# Editing a minibinder against carnitine 3-dehydrogenase

The target is carnitine 3-dehydrogenase / carnitine 3-dehydratase (3-hydroxyacyl-CoA dehydrogenase / enoyl-CoA hydratase), possibly one domain of it.

Target sequence: MALKPYSTAVLDEWIDYNGHLSEAYYVLVFGFATDAAMEALGMGPAYREATSNSLYTVEAHVRYLDETGLGAELEVTTTVAGSGAKKLHLAHTMRVNGAVIATEEILGLHVNQETGKTLPFGQEILDGINVHRSDPPDWSGRSITC

Starting binder sequence: HLRPVRREEVPPEFRGVSPGVEVTVRFEPRPDGSLAIVFRAQRIGDSSEAYVLERTYRQSDDGRIPTLLDERFYEVEN

This is the structural model for those sequences.
């Protein structure tokens, strides 16, 4: 089952002095997409409040393919590209008007925030991950594997 | 090893959006509640020339409009 895309308009505050979406805000928007994916996988705010567990993004690899600016509507589609007992590989594709402008792949670790230690996903979360798992995009997997 | 450099010493393609550059991003929460986002940039498939950009942000309550607190630049030494 495909994850729901994340969409946002480019905000004025995200624009650099050249009138383009600044490099850091591509990463911020990808972070919003990760948050949306986590919620869909059962690891949203309620999960964090109940368990103190969260997905900690330890590393991300970003490819910038095109510039964009004010007035653009960003759409980020997310693929659950891989998983392990404590690890999750997400692949994000950011588009404007159907054209890919950036990609990101991330490695997340399941961590208890009170202890600072990693721990396996519970079975209910693993089941959700498996339901949404699909083939990685062609551009992914060069830097992150699970 | 990272050597501090001025912004002007970093080639423009490593300081922004460039199709020929790949970027590894790491997230480093700081004790004061700020978040450092560390961008390591190199040409796709070529790590012989790489730069690190560290941007530290104070997050807003809603998380959508963080404030840039500091920006530092480094050359990666081999």
């Amino acid at each position: 089952m495909a994850l729901k895309p994340y969409s946002t308009a480019v905000l004025d505050e995200w624009i650099d002095y050249n009138g383009h979406l600044s490099e850091a805000y591509y990463v911020l928007v990808f972070g919003f997409a990760t948050d949306a994916a986590m919620e869909a996988l059962g690891m949203g705010p309620a999960y964090r409040e109940a368990t103190s567990n969260s997905l900690y993004t330890v590393e991300a690899h970003v490819r910038y393919l095109d510039e964009t600016g004010l007035g653009a509507e960003l759409e980020v589609t997310t693929t659950v590209a891989g998983s392990g007992a404590k690890k999750l590989h997400l692949a994000h594709t950011m588009r404007v008007n159907g054209a890919v402008i950036a990609t990101e792949e991330i490695l997340g670790l399941h961590v208890n925030q009170e202890t600072g230690k990693t721990l396996p996903f519970g079975q209910e979360i693993l089941d959700g991950i498996n339901v949404h798992r699909s083939d990685p995009p062609d551009w992914s997997g060069r830097s992150i594997t699970c | 090893h990272l050597r501090p450099v001025r912004r002007e010493e970093v080639p423009p393609e490593f300081r922004g959006v460039s199709p020929g550059v790949e970027v590894t991003v790491r997230f480093e929460p700081r004790p004061d509640g700020s978040l450092a986002i560390v961008f390591r940039a190199q040409r796709i498939g070529d790590s012989s020339e790489a730069y690190v950009l560290e941007r530290t942000y104070r997050q807003s309550d809603d998380g959508r409009i963080p404030t840039l607190l500091d920006e530092r630049f480094y050359e990666v030494e081999n």

Every structure and binding effect described here is a computational prediction, not a measurement.

## Valine 23 to alanine

Problem: The starting binder is the first baseline. On its second strand, Val23 forms a backbone hydrogen bond with target Val62 and rests against target Tyr64. What does shortening it to alanine do?

Solution: Predicted affinity rises, and this candidate becomes the baseline. Ala23 keeps the bond but leaves Tyr64, whose backbone now pairs with binder Gly20 and Val21. Binder Glu22 trades its salt bridge with target Arg63 for a hydrogen bond to target His61, which binder Thr24 releases. A smaller side chain probably lets the strands pair further.

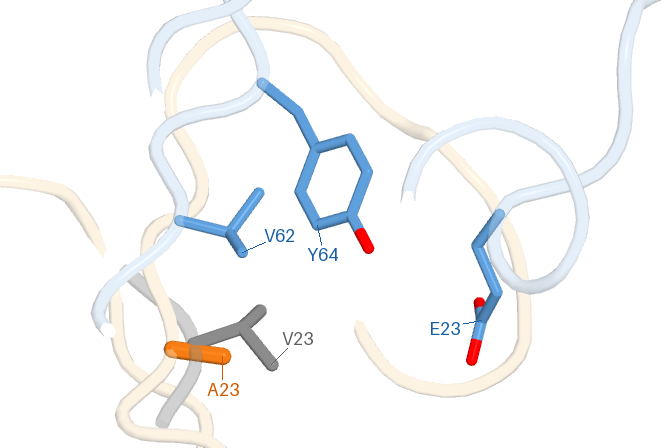
Valine 23 to alanine, with the old side chain gray, the new one orange, and target Glu23, Val62 and Tyr64 blue. Here and below, any dashes link polar atoms that lie close in one sampled model; a bond that most other predictions lack is treated as absent in the text.

## Arginine 26 to methionine

Problem: Further along that strand, binder Arg26 only grazes target Val58 and Glu59. How does uncharged methionine compare?

Solution: The edit is predicted to be harmless, and the baseline stays. Met26 lies against Glu59, and binder Val25, Phe39 and Arg55 gain contacts, without evident benefit.

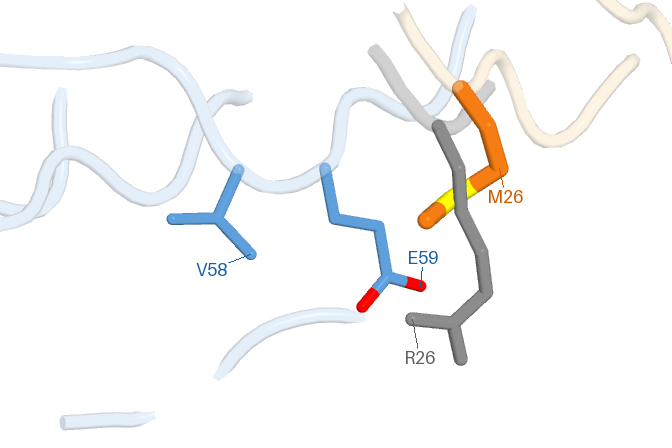
Arginine 26 to methionine, beside target Val58 and Glu59.

## Phenylalanine 39 to valine

Problem: Phe39, on the binder's third strand, leans on Val27 in a target helix. What happens with the smaller valine?

Solution: This candidate is predicted to bind worse and is set aside. Val39 has no lasting contact with the target. Although still hydrophobic, it is probably too short to span the gap that the ring fills.

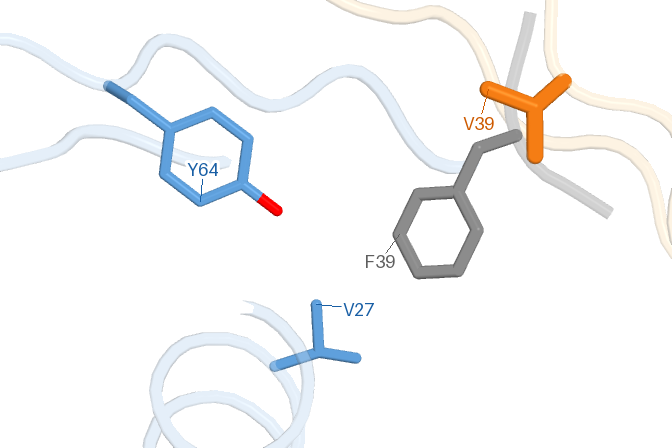
Phenylalanine 39 to valine, with target Val27 and Tyr64.

## Arginine 26 to asparagine

Problem: Binder Arg26 skims target Val58 and Glu59. Does a short, neutral amide change anything?

Solution: Predicted affinity holds steady, so arginine remains. Asn26 just brushes Val58, suggesting that neither length nor charge matters much here.

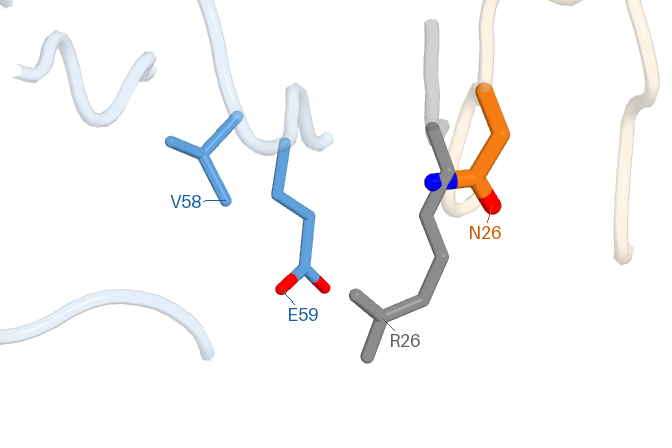
Arginine 26 to asparagine, near target Val58 and Glu59.

## Valine 25 to isoleucine

Problem: On the binder's second strand, Val25 pairs its backbone with target Ala60 and touches both Ala60 and Val62. What does an extra carbon do?

Solution: The modelled interface is about as good, and the baseline stands. Ile25 keeps the bond and packing with Ala60 but loses Val62. The site seems to accept either branched hydrophobic residue.

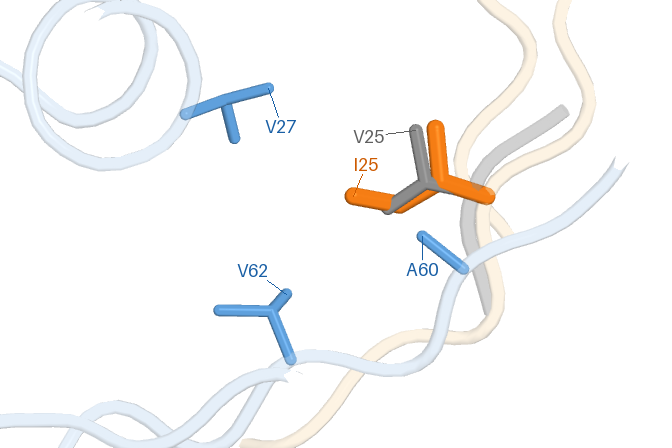
Valine 25 to isoleucine, with target Val27, Ala60 and Val62.

## Isoleucine 44 to valine

Problem: Ile44, in a binder loop, makes only glancing contact with target Arg63, Tyr64 and Leu65. What follows from removing one carbon?

Solution: Predicted affinity falls, so isoleucine stays. Val44 has no steady contact with the target, though binder Glu22 regains its salt bridge with Arg63. Isoleucine may help fill the edge of the interface, but such faint contacts do not clearly explain the loss.

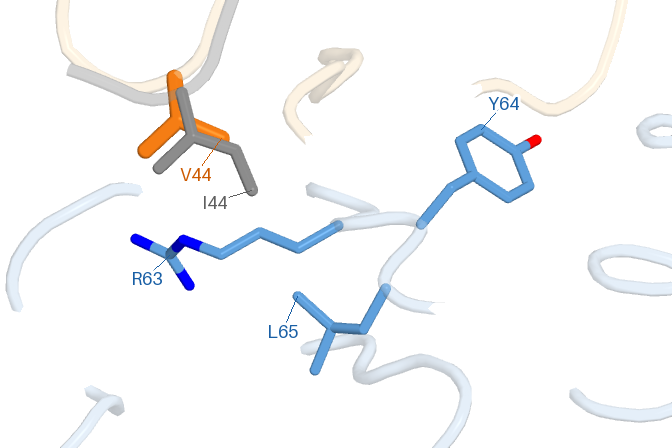
Isoleucine 44 to valine, beside target Arg63, Tyr64 and Leu65.

## Proline 66 to leucine

Problem: Pro66, on the binder's fifth strand, sits against Tyr25 in a target helix. How does leucine fare there?

Solution: This candidate is predicted to bind far better and becomes the baseline. Leu66 contacts target Tyr25 and Leu28, and its backbone hydrogen-bonds to Tyr25. Elsewhere, binder Val25 shifts its packing from target Ala60 to Val27, binder Phe39 gains target Ala24, and binder Phe27 loses target Thr57. Leucine offers longer hydrophobic reach and frees the backbone from proline's ring, and either may contribute.

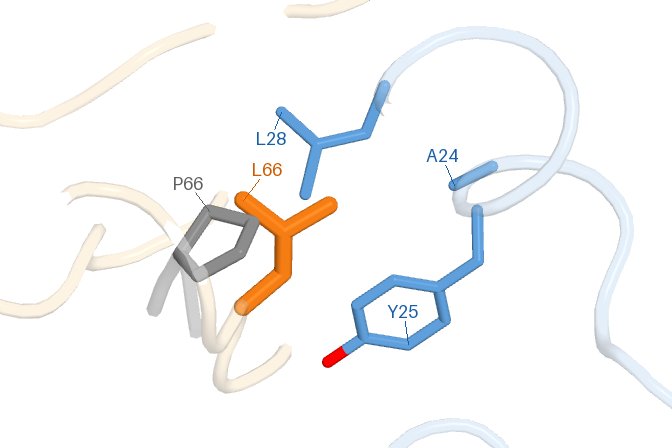
Proline 66 to leucine, with target Ala24, Tyr25 and Leu28.

## Isoleucine 65 to threonine

Problem: In the adjoining binder loop, Ile65 rests on target Glu13. Does a polar side chain make a difference beside this acid?

Solution: Predicted affinity is essentially unchanged, and the edit is not kept. Thr65 still meets Glu13, while binder Arg64 picks up target Phe32. The position apparently need not be hydrophobic.

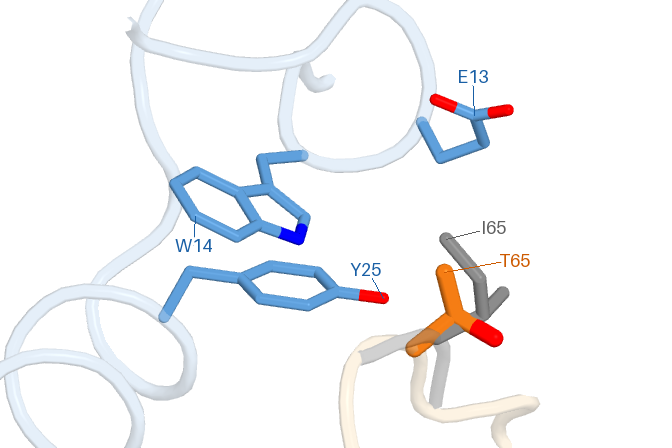
Isoleucine 65 to threonine, near target Glu13, Trp14 and Tyr25.

## Glycine 16 to arginine

Problem: Gly16, in a binder loop, hardly reaches target Glu23. What does a long, positive side chain do here?

Solution: The edit is predicted to be neutral, leaving the baseline in place. Arg16 only skirts target Tyr17, Asn18 and Glu23, forming no salt bridge. Binder Arg64 gains target Phe32, while binder Val17 and Pro19 lose contacts with target loops. The new charge probably stays mostly in water.

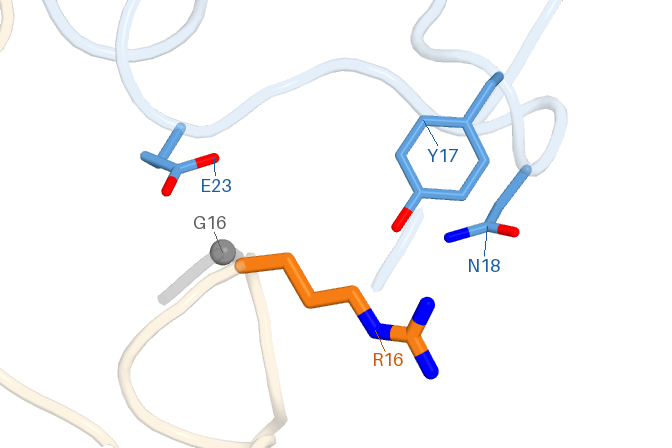
Glycine 16 to arginine, with target Tyr17, Asn18 and Glu23.

## Isoleucine 65 to leucine

Problem: Binder Ile65 touches target Glu13. Does moving the side chain's branch point matter?

Solution: This candidate is predicted to bind about as well, and isoleucine is retained. Leu65 makes the same contact, which suggests that no precise shape is required.

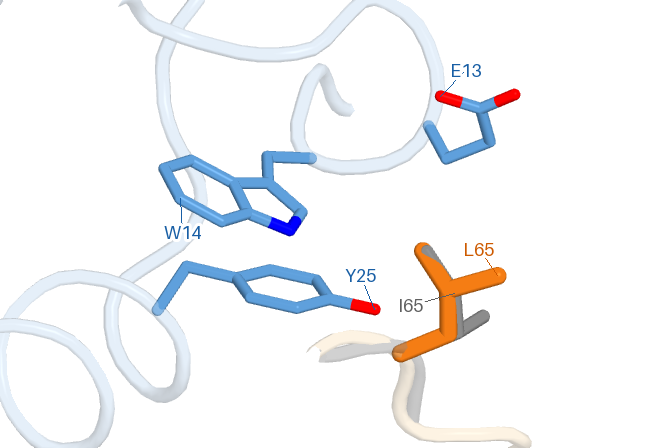
Isoleucine 65 to leucine, beside target Glu13, Trp14 and Tyr25.

## Phenylalanine 27 to tyrosine

Problem: Phe27, on the binder's second strand, presses against target Val27. What comes of adding a hydroxyl to its ring?

Solution: Predicted affinity stays level, and the baseline is unchanged. Tyr27 touches target Val27 and Thr57, binder Glu22 forms a salt bridge with target Arg63, and binder Arg64 meets target Phe32. The ring common to both residues probably does the useful packing.

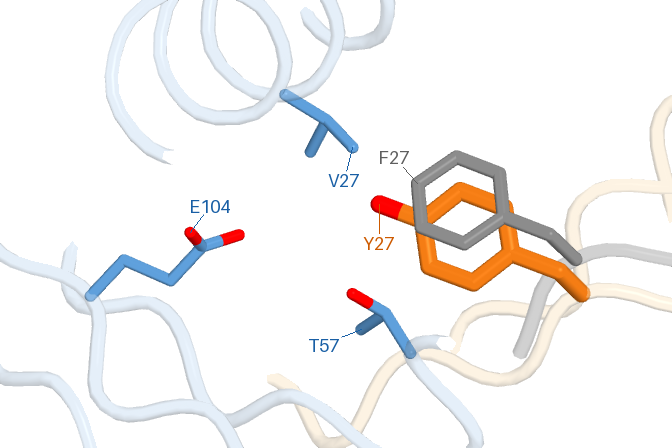
Phenylalanine 27 to tyrosine, with target Val27, Thr57 and Glu104.

## Threonine 24 to serine

Problem: On the same strand, binder Thr24 lies against target Glu59. What happens without its methyl group?

Solution: The edit is predicted to be harmless but is not adopted. Ser24 only brushes target Ala60 and His61, and binder Arg64 gains target Phe32. Threonine's contact with Glu59 appears to contribute little.

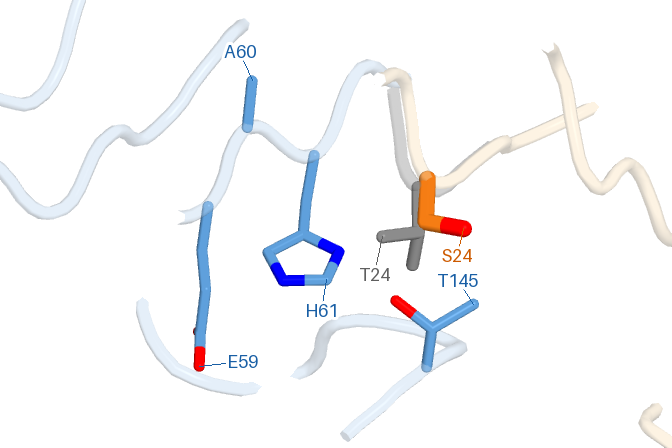
Threonine 24 to serine, near target Glu59, Ala60 and His61.

## Valine 17 to alanine

Problem: Val17, in a binder loop, sits among target Ser22, Glu23, Tyr26 and Tyr64. How does alanine compare in this setting?

Solution: The modelled interface improves, making this candidate the baseline. Ala17 gives up Ser22 and keeps the other neighbours. No added contact explains the gain, but a lone methyl group may fit beside the tyrosines with less crowding.

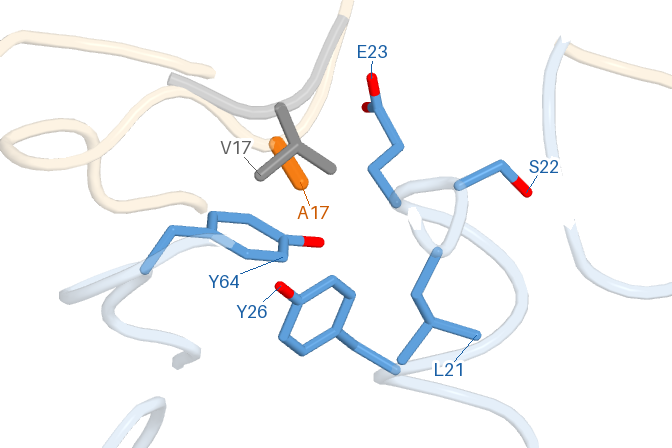
Valine 17 to alanine, with target Ser22, Glu23, Tyr26 and Tyr64.

## Alanine 23 to isoleucine

Problem: Binder Ala23 holds target Val62 through a backbone hydrogen bond. What does a larger hydrophobic side chain do?

Solution: The edit is predicted to be harmful, so alanine stays. Ile23 keeps the bond and adds packing against target Val62 and Tyr64. Binder Ile44 gains target Arg63, but binder Phe39 loses target Val27. Both valine and isoleucine trail alanine here, suggesting that branched bulk disturbs the surrounding fit even as it adds local contact.

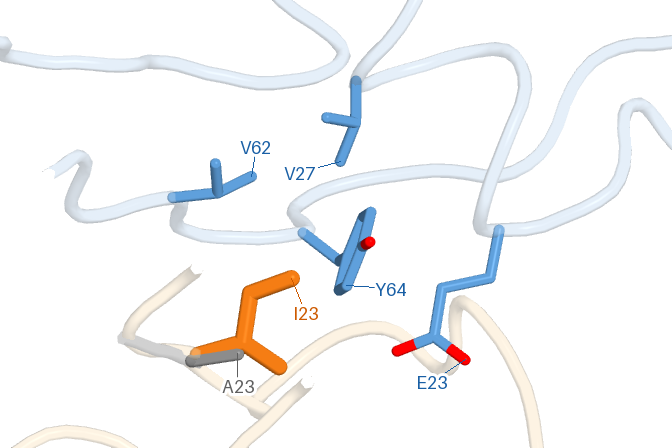
Alanine 23 to isoleucine, among target Glu23, Val27, Val62 and Tyr64.

## Glycine 16 to proline

Problem: Binder Gly16 is flexible and only grazes target Glu23. What is the effect of stiffening the loop with proline?

Solution: Predicted binding is much the same, and glycine remains. Pro16 settles against Glu23, while binder Ala17 gains a backbone hydrogen bond to that residue and loses target Tyr26. These changes may offset each other.

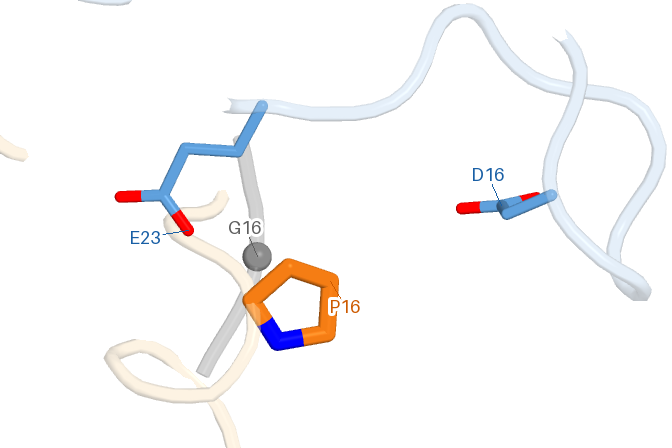
Glycine 16 to proline, beside target Asp16 and Glu23.

## Isoleucine 65 to phenylalanine

Problem: Binder Ile65 leans on target Glu13. How does an aromatic ring fare in its place?

Solution: The modelled interface neither improves nor deteriorates, so the baseline holds. Phe65 spreads across target Leu11, Glu13 and Trp14, while binder Arg64 loses its hydrogen bond to target Thr8. As with threonine and leucine, side-chain identity seems to matter little here.

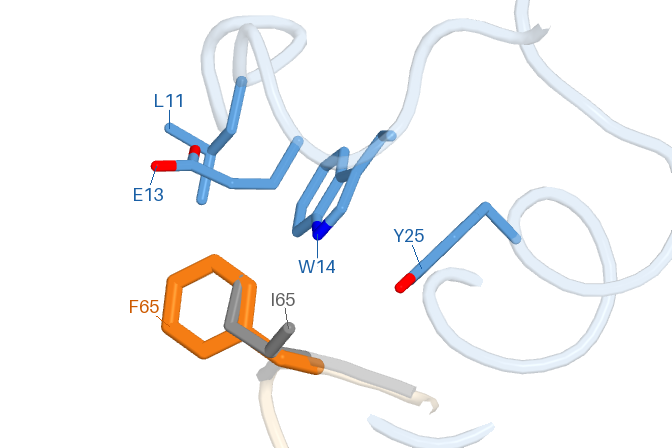
Isoleucine 65 to phenylalanine, with target Leu11, Glu13, Trp14 and Tyr25.

## Arginine 26 to glutamine

Problem: In the current baseline, binder Arg26 hydrogen-bonds to the backbone of target Val58 and forms a salt bridge with target Glu59. What happens with neutral glutamine?

Solution: Predicted affinity hardly moves, and arginine is kept. Gln26 makes no lasting target contact, binder Thr24 leaves Glu59, and binder Arg64 loses its bond to target Thr8. Arginine's polar contacts may do little more than repay the cost of shedding water, consistent with the methionine and asparagine results.

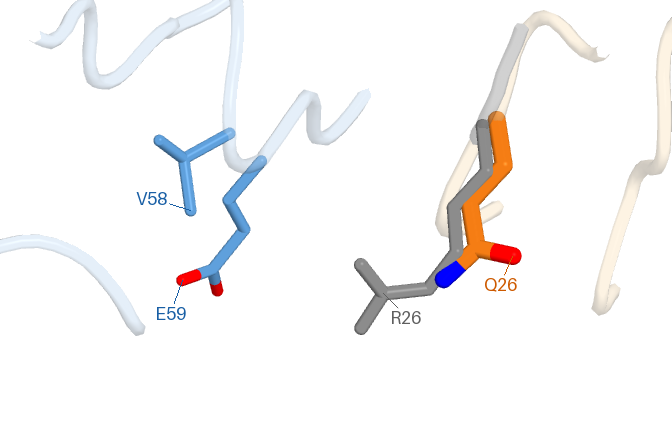
Arginine 26 to glutamine, near target Val58 and Glu59.

## Valine 25 to glutamine

Problem: Binder Val25 now nestles against target Val27 and Val62, its backbone paired with target Ala60. How does a longer, polar side chain compare?

Solution: The modelled interface deteriorates, and valine stays. Gln25 keeps those contacts, adds packing with Ala60 and hydrogen-bonds to target Glu104, while binder Phe39 loses target Ala24. Since isoleucine is tolerated, the likely cost is burying a polar amide among hydrophobic neighbours.

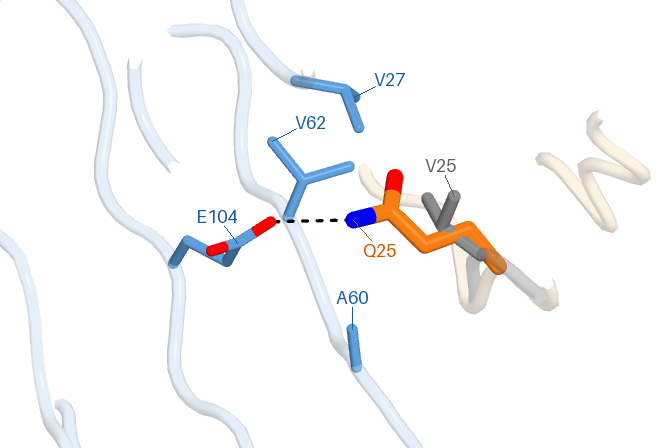
Valine 25 to glutamine, with target Val27, Ala60, Val62 and Glu104.

## Arginine 64 to methionine

Problem: Arg64, in a binder loop, hydrogen-bonds to target Thr8 and, through its backbone, to target Trp14. What does hydrophobic methionine change?

Solution: This candidate is predicted to bind about equally well and is not carried forward. Met64 keeps the backbone bond, loses Thr8 and lies against target Trp14 and Phe32. Nonpolar packing may compensate for the lost hydrogen bond.

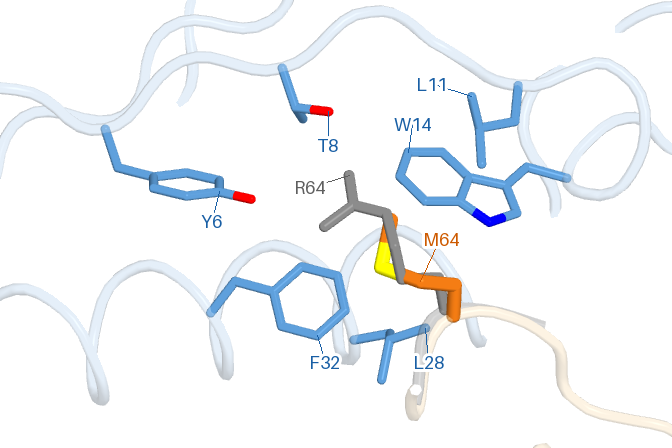
Arginine 64 to methionine, beside target Thr8, Trp14 and Phe32.

## The resulting design and what the target wants

The best design combines valine 23 to alanine, proline 66 to leucine and valine 17 to alanine, and it is predicted to bind far better than the start.

Final binder sequence: HLRPVRREEVPPEFRGASPGVEATVRFEPRPDGSLAIVFRAQRIGDSSEAYVLERTYRQSDDGRILTLLDERFYEVEN

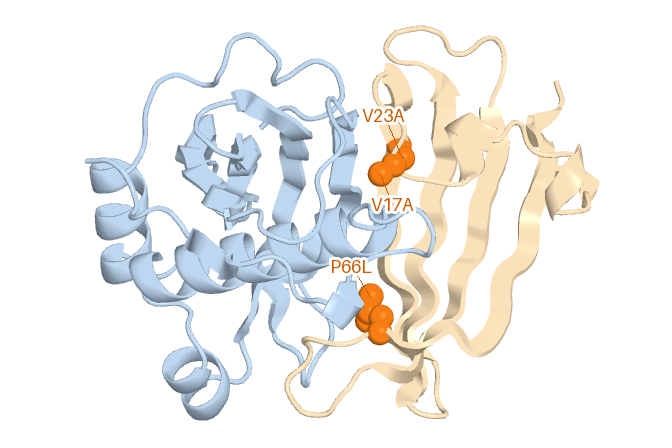
The whole final complex, with the target pale blue, the binder pale orange, and the side chains that differ from the start as orange spheres.

The predictions favor a binder that pairs a strand with the target's own, joining the backbones of binder Gly20, Val21, Ala23 and Val25 to target Tyr64, Val62 and Ala60. They also favor hydrophobic cover for the nearby target helix: leucine at binder position 66 against target Tyr25 and Leu28, and phenylalanine at 39 against target Ala24 and Val27. Binder position 25 suits valine or isoleucine, 27 accepts phenylalanine or tyrosine, and 44 prefers isoleucine to valine. At binder positions 17 and 23, near target Tyr64, small alanine is preferred.

Binder positions 16, 24, 26, 64 and 65 tolerate every replacement tried, and extra contacts there bring no predicted gain. The models suggest avoiding branched bulk at binder positions 17 and 23, a polar amide at 25, shorter side chains at 39 and 44, and proline at 66.